# A minibinder against a pentapeptide repeat protein

The C-terminal end of this Chloroflexota pentapeptide repeat-containing protein is chemically mixed: a short strand and its flanking loops carry aliphatic, aromatic and charged side chains. A binder must cover greasy surface while compensating any polar groups it strips of water.

Target, possibly one domain of the protein: MNKNHLEIILKSDFKDIENWHEQNQYEELDLSGAFFSGKDFSKFDFSRSILDHSTFIDCNLDETVFNSVKFRNATIENVSAKKSIFNRTNFFNSNLKNIDFYGSKFYRCVFTDAKIENISLKSTALYKVSWPATFNHLAN

Starting binder, 63 residues: MSKLSLKDLASSVLGVLSELPGIIIILKSADADKDSVTLEITLSDEDDESDKKEITITFEKKN

Predicted complex (target, then binder):
Amino acid sequence: MNKNHLEIILKSDFKDIENWHEQNQYEELDLSGAFFSGKDFSKFDFSRSILDHSTFIDCNLDETVFNSVKFRNATIENVSAKKSIFNRTNFFNSNLKNIDFYGSKFYRCVFTDAKIENISLKSTALYKVSWPATFNHLAN
Amino acid sequence: MSKLSLKDLASSVLGVLSELPGIIIILKSADADKDSVTLEITLSDEDDESDKKEITITFEKKN
Repeated sequence: MNKNHLEIILKSDFKDIENWHEQNQYEELDLSGAFFSGKDFSKFDFSRSILDHSTFIDCNLDETVFNSVKFRNATIENVSAKKSIFNRTNFFNSNLKNIDFYGSKFYRCVFTDAKIENISLKSTALYKVSWPATFNHLAN
Repeated sequence: MSKLSLKDLASSVLGVLSELPGIIIILKSADADKDSVTLEITLSDEDDESDKKEITITFEKKN
């Protein structure tokens, strides 16, 4: 984890993050192992972030962008992620529970070995998505 | 408890469809009750998104 990157994420609104990406040429954000509880990250651009082993609990991720993001071994629980974009997002061996993905787009995503429980995929677009072999849960 | 779940079957089919090359899947809805699961899906060509097909896939128990 880069603690400066974490500080930027915690102290910025979504426009500040957009400016940071433009100024830093979309350099990787190292947020590995970060713990986020009760945070409102709506409209944030997390593109190119390393969120391996991170935790998002009770967060708002609506209208968020996750292009080329790594969520390997991450935990995402009790999260709204409506109208979000997941392009080349890696959820390998993640724990995904109680997530509303309404209206989100999943392009070239990997959910291999992910544990998925109670997610909503209503109105989502799916393109080249690899699901875990035990993918057997759809929420209404 | 039955090893066969209509939700599991519907999830598996959706998984396969979302891995197919050349198409984009829009899952409009997934509705389940004790005896059926219904998927409302839009299929489009990845190279021509105006070429859309609307399909309904229903998994029902037969007794």

Every structure here, and every verdict on binding, comes from computation rather than measurement. Each trial modifies the reference, the best design so far. Mutations are always in the binder.

## Trial 1: S11L, S18D

Ser11 and Ser18 lie in the binder's first helix. The starting design has no reliable placement on the target, so their contacts are unknown. Together, the mutations are predicted to disfavor binding. The mutant's placement is also uncertain, leaving no structural explanation.

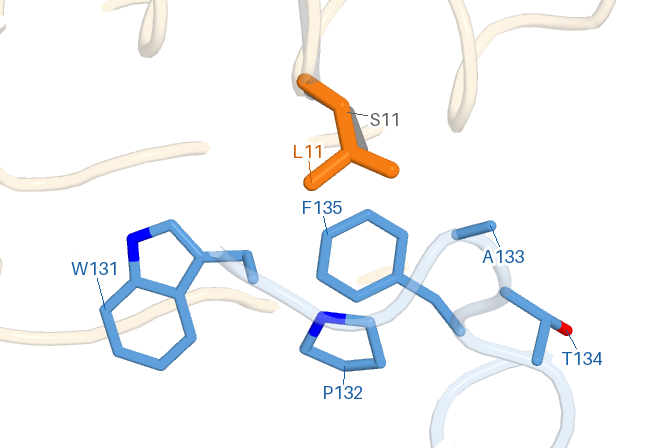
S11L near target Trp131 and Phe135, with the old binder overlaid on the new pose, the old side chain gray, the new one orange and target residues blue. The close-ups each come from a single predicted structure, whose polar contacts are dashed; the text follows the consensus of the predictions, so the two can differ.

## Trial 2: D8E, A10L

Helix residues Asp8 and Ala10 likewise have no assignable partners. The modelled interface is likely worse than the reference's. A longer acid and a larger hydrophobe leave the docking unresolved.

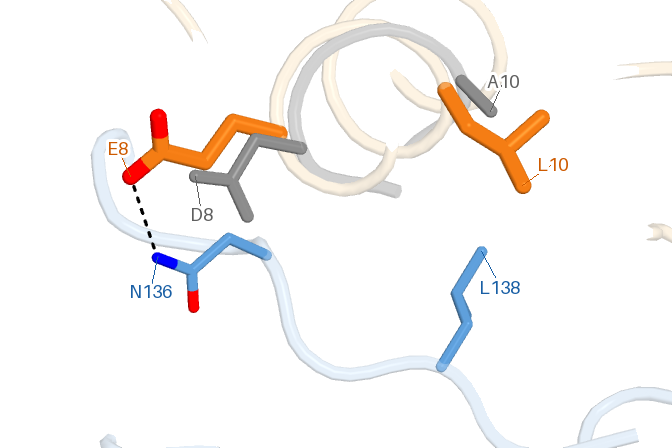
D8E and A10L with target Asn136 and Leu138.

## Trial 3: I24L, L27E, K28E

Ile24, Leu27 and Lys28 belong to the binder's first strand, with contacts still unknown. Introducing these mutations lowers predicted affinity. The strand becomes more acidic, but without a dependable pose the cause is unclear.

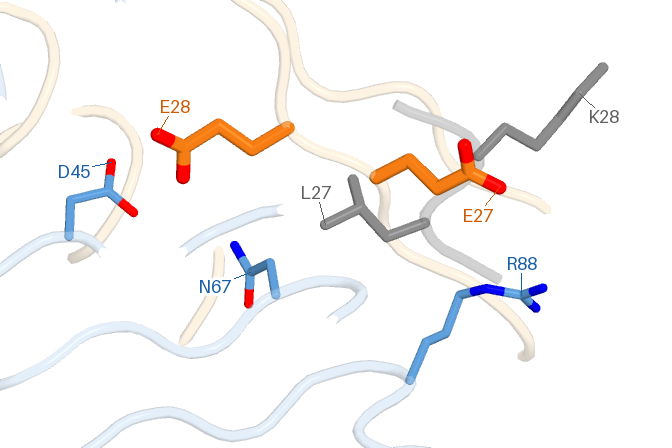
L27E and K28E near target Asp45, Asn67 and Arg88, with the old binder overlaid on the new pose.

## Trial 4: L14I, S18L, I26M

Leu14 and Ser18 in the helix and Ile26 in the strand have no established contacts. In the model, this mutant looks like a step backward. No trustworthy complex emerges to explain why.

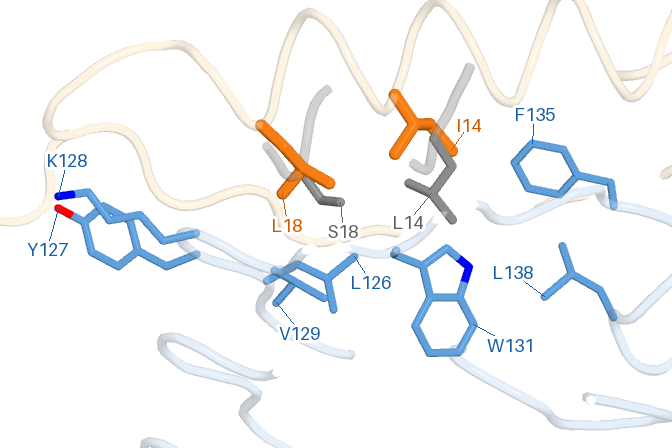
S18L and L14I with target Leu126, Val129 and Trp131.

## Trial 5: E19Q, P21D

Glu19 in the helix and Pro21 in the following loop also lack known partners. Swapping in Gln and Asp is expected to strengthen binding, and this becomes the reference.

A defined pose appears. Asp21 forms a salt bridge with target Lys128. Gln19 rests against that lysine, hydrogen-bonds to it through its own backbone, and also bonds to the backbone of target Val129. Moving the negative charge may help fix the binder in place, though neither mutation is tested alone.

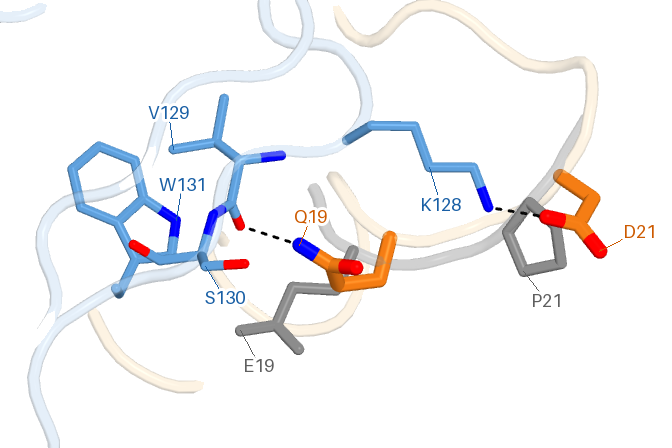
E19Q and P21D with target Lys128 and Val129.

## Trial 6: D8Y

Asp8 lies against target Asn136. Tyrosine here has a neutral predicted influence on binding. It only grazes target Ala133, Phe135 and Asn136, so the ring probably buries little. Binder Ser18 gains a backbone hydrogen bond with target Val129, but the reference stays.

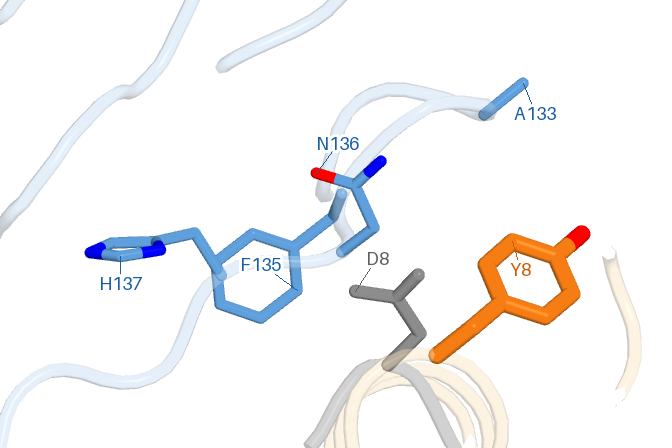
D8Y with target Ala133, Phe135 and Asn136.

## Trial 7: D8K, I25V

Asp8 contacts target Asn136, while Ile25 pairs its backbone with target Leu126. The modelled interface is likely better than the reference's, and both mutations carry forward.

Val25 keeps the pairing, Lys8 only brushes Asn136, and binder Ser18 loses a hydrogen bond to the target Val129 backbone. These contacts do not explain the gain.

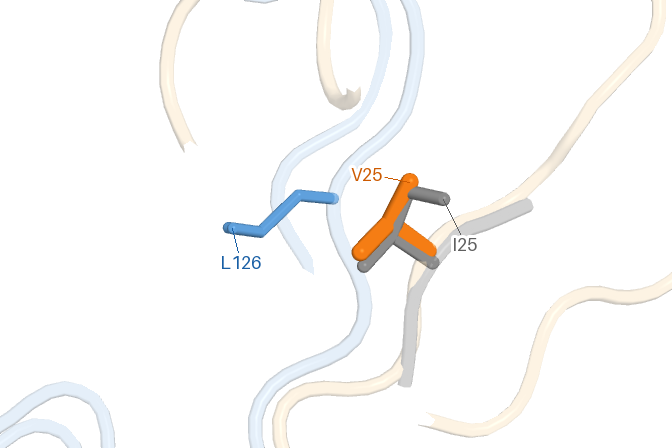
I25V with target Leu126.

## Trial 8: S44I

Ser44, in the binder's second strand, has no persistent target contact. Introducing isoleucine preserves predicted affinity, and the reference stands. Ile44 also stays clear of the target, which probably explains the indifference, although binder Ser11 gains a hydrogen bond to the target Asn136 backbone.

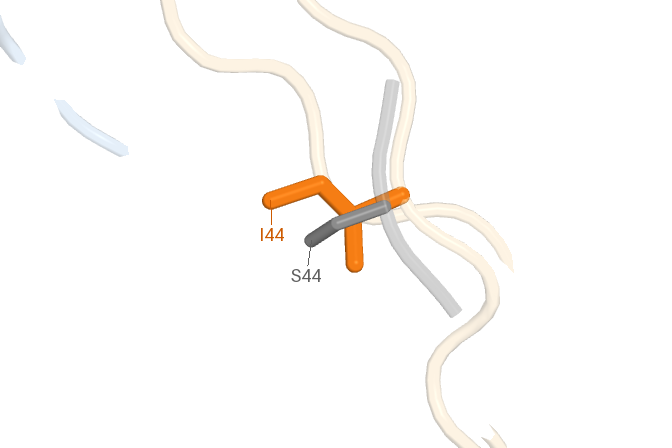
S44I, with no target residue close enough to draw.

## Trial 9: D21N, L27M

Asp21 salt-bridges to target Lys128. Leu27 touches target Leu121 and pairs its backbone with Ser123 and Thr124. This mutant looks like a computed setback.

Asn21 offers Lys128 only a neutral hydrogen bond. Met27 keeps the pairing but leaves Leu121, and binder Ile26 loses target Ala125. The missing charge is a plausible cause, though lost packing may contribute.

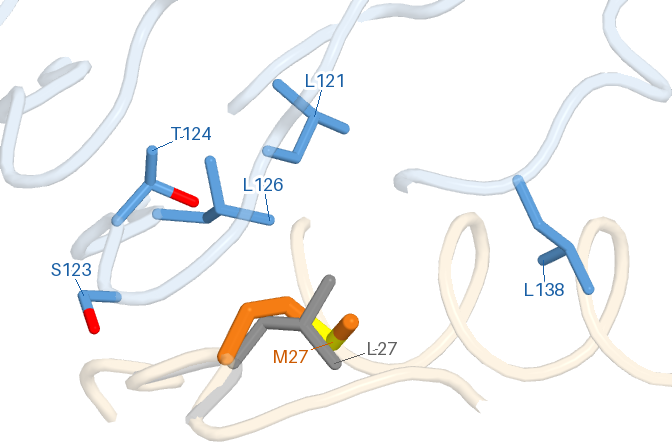
L27M with target Leu121, Ser123 and Thr124.

## Trial 10: I26Y, D33E, S44I

Ile26 sits against target Ala125, while strand residues Asp33 and Ser44 have no lasting target contacts. Swapping in all three should give a stronger binder, by prediction, and they enter the reference.

Tyr26 lies over target Ser123 and Thr124, and binder Lys28 gains backbone pairing with Ser123. Glu33 and Ile44 remain out of contact. A ring covering small side chains is the likeliest contributor, but its effect is not isolated.

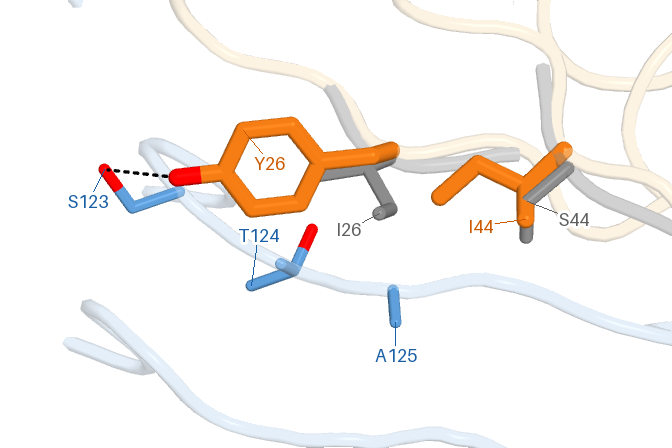
I26Y and S44I, with target Ser123, Thr124 and Ala125.

## Trial 11: I24W, L39I

Ile24 contacts target Tyr127, and second-strand Leu39 grazes target Leu138. The pair is predicted to leave binding about unchanged and is not kept.

Trp24 spreads across target Lys105, Tyr107, Ala125, Leu126 and Tyr127, while Ile39 falls out of contact. Binder Gly22 gains a hydrogen bond to Tyr127, but binder Lys28 and Ala32 lose theirs to target Ser123 and Asn140. Gains and losses may cancel.

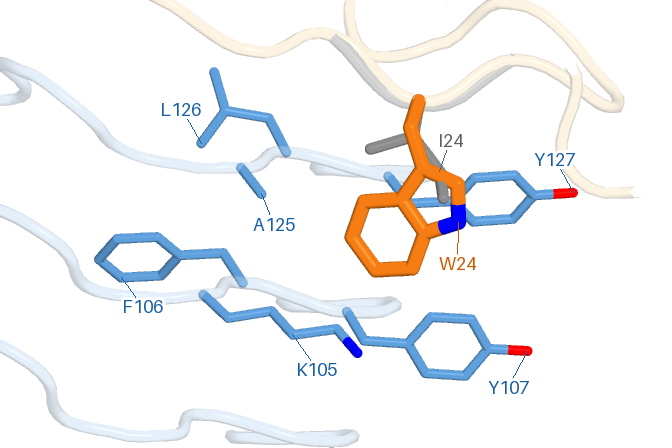
I24W with target Lys105, Tyr107 and Tyr127.

## Trial 12: D31E, A32V

In the first strand, Asp31 skims target Asn140 and Ala32 hydrogen-bonds to it through the backbone. The modelled interface likely equals that of the reference, which stays.

Glu31 remains marginal. Val32 keeps the bond and adds packing, and binder Lys7 reaches target Leu138. Extra contact at the target's terminus apparently matters little.

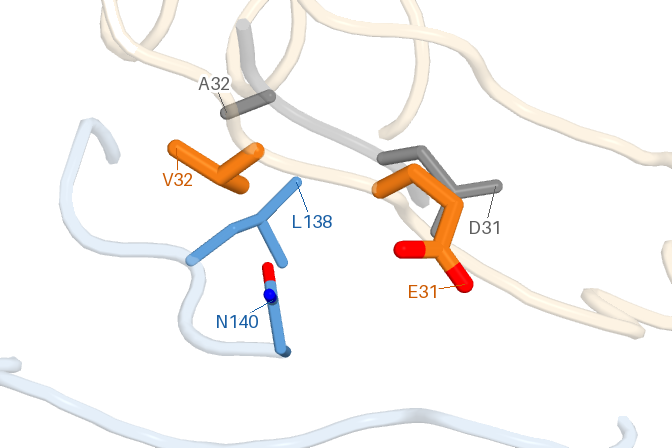
A32V and D31E with target Leu138 and Asn140.

## Trial 13: G15A

Helix residue Gly15 makes only glancing contact with target Val129 and Trp131. Introducing alanine raises predicted affinity, giving a new reference.

The methyl group nestles against target Trp131 and Phe135. Binder Lys8 now hydrogen-bonds to the backbone of target Ala133 and Phe135, and binder Lys7 meets Leu138, though binder Ala32 loses its bond to Asn140. Alanine probably fills a small hydrophobic gap while steadying the helix.

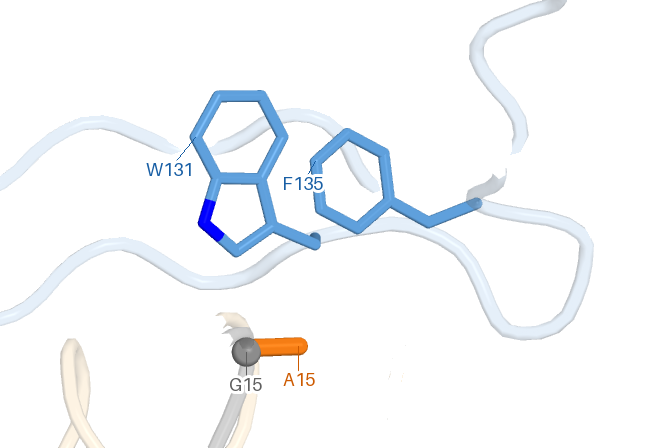
G15A with target Trp131 and Phe135.

## Trial 14: S29D, A30T

First-strand Ser29 lightly touches target Lys122, and Ala30 grazes target His137 and Leu138. This mutant looks like a large step backward in the model.

Asp29 hydrogen-bonds to target Tyr102 and lies against Lys122, while Thr30 loses contact. Binder Leu14 gains target Trp131, but Lys7 loses its packing and Lys8 its hydrogen bonds. The larger strand residues may shift the helix.

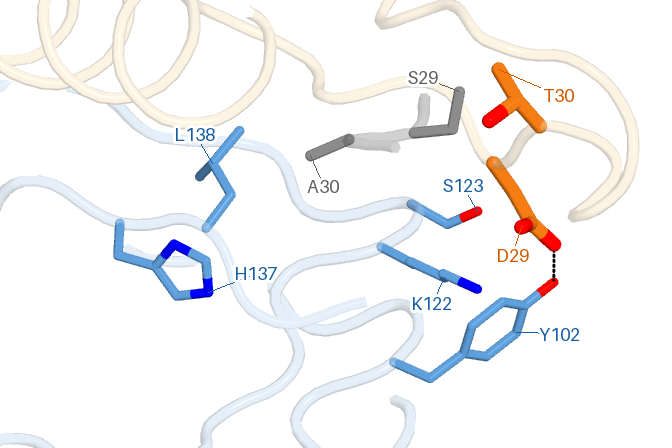
S29D and A30T with target Tyr102, Lys122 and His137.

## Trial 15: D21E, I23V

Asp21 holds target Lys128, and first-strand Ile23 brushes target Leu126 and Tyr127. Swapping in Glu and Val is expected to leave a much weaker binder.

Val23 stays marginal. Glu21 keeps the salt bridge and, like binder Gly22, bonds to Tyr127, while binder Leu14 gains Trp131. However, Lys7 and Lys8 lose the same contacts as in trial 14. Charge alone is apparently insufficient: the longer acid or the smaller hydrophobe may alter how the binder sits.

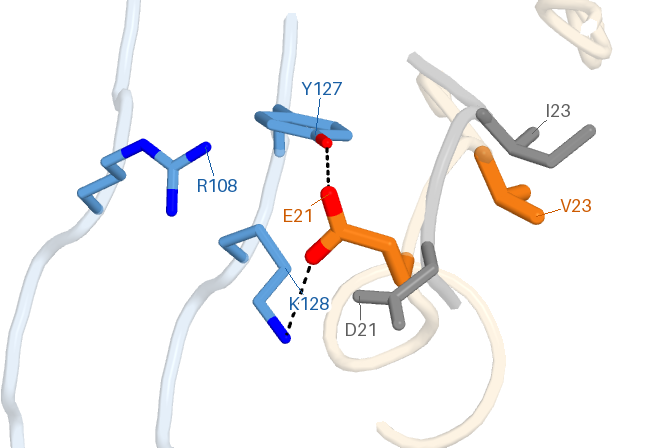
D21E and I23V with target Arg108, Tyr127 and Lys128.

## Trial 16: L27V

Leu27 touches target Leu121 and pairs with Ser123 and Thr124. Valine is predicted to be neutral for binding and is not adopted.

Val27 keeps the pairing and trades Leu121 for Leu126, while binder Lys28 loses its Ser123 bond. The Leu121 contact seems replaceable, which points tentatively toward D21N as the liability in trial 9.

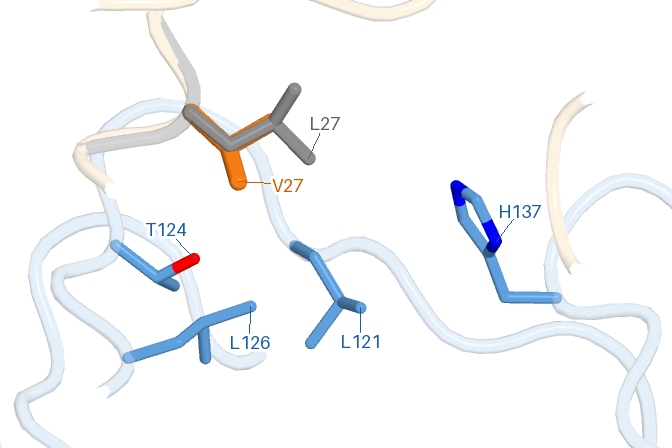
L27V with target Leu121, Thr124 and Leu126.

## Trial 17: A10D, Q19G

Ala10 skims target Leu138, and Gln19 rests on target Val129. The modelled interface is likely worse than the reference's.

Asp10 hydrogen-bonds to target His137, but Gly19 hardly reaches Lys128 or Val129. Binder Lys8 loses its hydrogen bonds and its Asn136 contact. Glycine removes packing and may loosen the helix, although aspartate could share the blame.

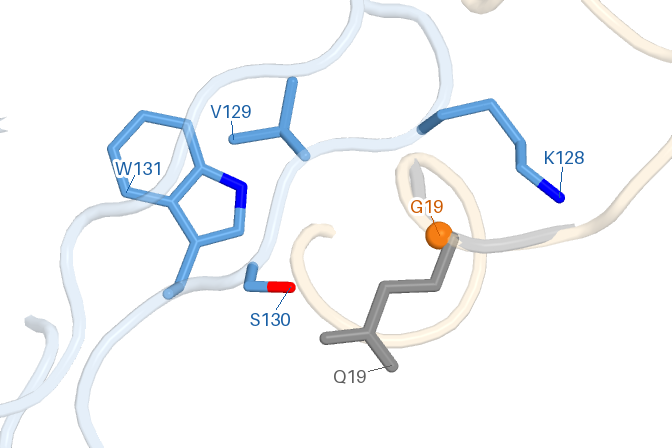
Q19G with target Lys128 and Val129.

## Trial 18: S5K

Ser5, in the loop before the helix, grazes target Asn136. Introducing lysine keeps predicted affinity about level, so the reference stands. Lys5 finds no steady partner, suggesting a peripheral position.

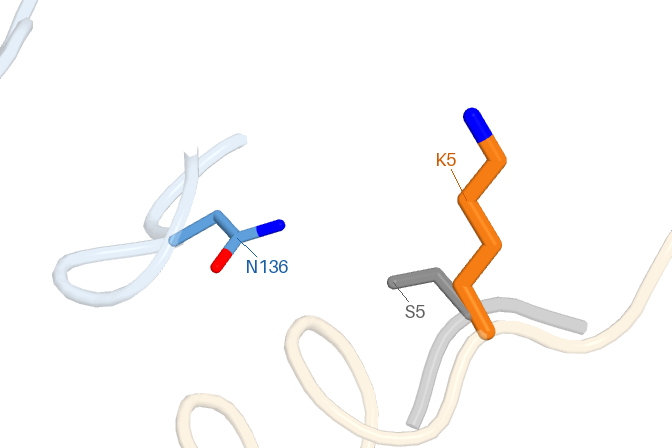
S5K with target Asn136.

## What this target wants

The best design comes from trial 13 and carries D8K, G15A, E19Q, P21D, I25V, I26Y, D33E and S44I. It is predicted to bind far better than the start, with a confidently modelled interface.

Final binder: MSKLSLKKLASSVLAVLSQLDGIIVYLKSADAEKDSVTLEITLIDEDDESDKKEITITFEKKN

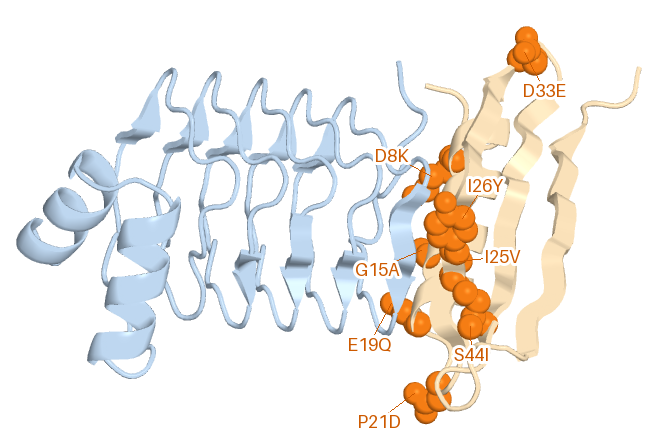
The final complex, with the target pale blue, the binder pale orange and side chains that differ from the start as orange spheres.

The predictions favor a binder that grips with both a strand and a helix. Binder Val25, Leu27 and Lys28 pair their backbones with target Ser123, Thr124 and Leu126. Tyr26 covers Ser123 and Thr124 and hydrogen-bonds to the serine, while position 27 accepts leucine or valine. Ile24 and loop residue Glu46 both meet target Tyr127.

On the helix, the predictions favor alanine at 15, against target Trp131 and Phe135, with hydrophobic Leu14 on Leu126 and His137. Small, polar Ser11 and Ser18 supply hydrogen bonds, the first to target Asn136 and His137, the second to Lys128, Val129 and Trp131. Lys7 covers target Leu138, Lys8 reaches the backbone of Ala133 and Phe135, and Gln19 covers Val129. Just beyond the helix, a short acid at 21 suits target Lys128.

The predictions disfavor neutralizing or lengthening Asp21, glycine at 19, and enlarging positions 29 and 30, although each was tested only in combination. Extra bulk at 5, 24, 32 or 44 brings no evident benefit, and new local contacts are a poor trade when Lys8 loses its hold on the target backbone.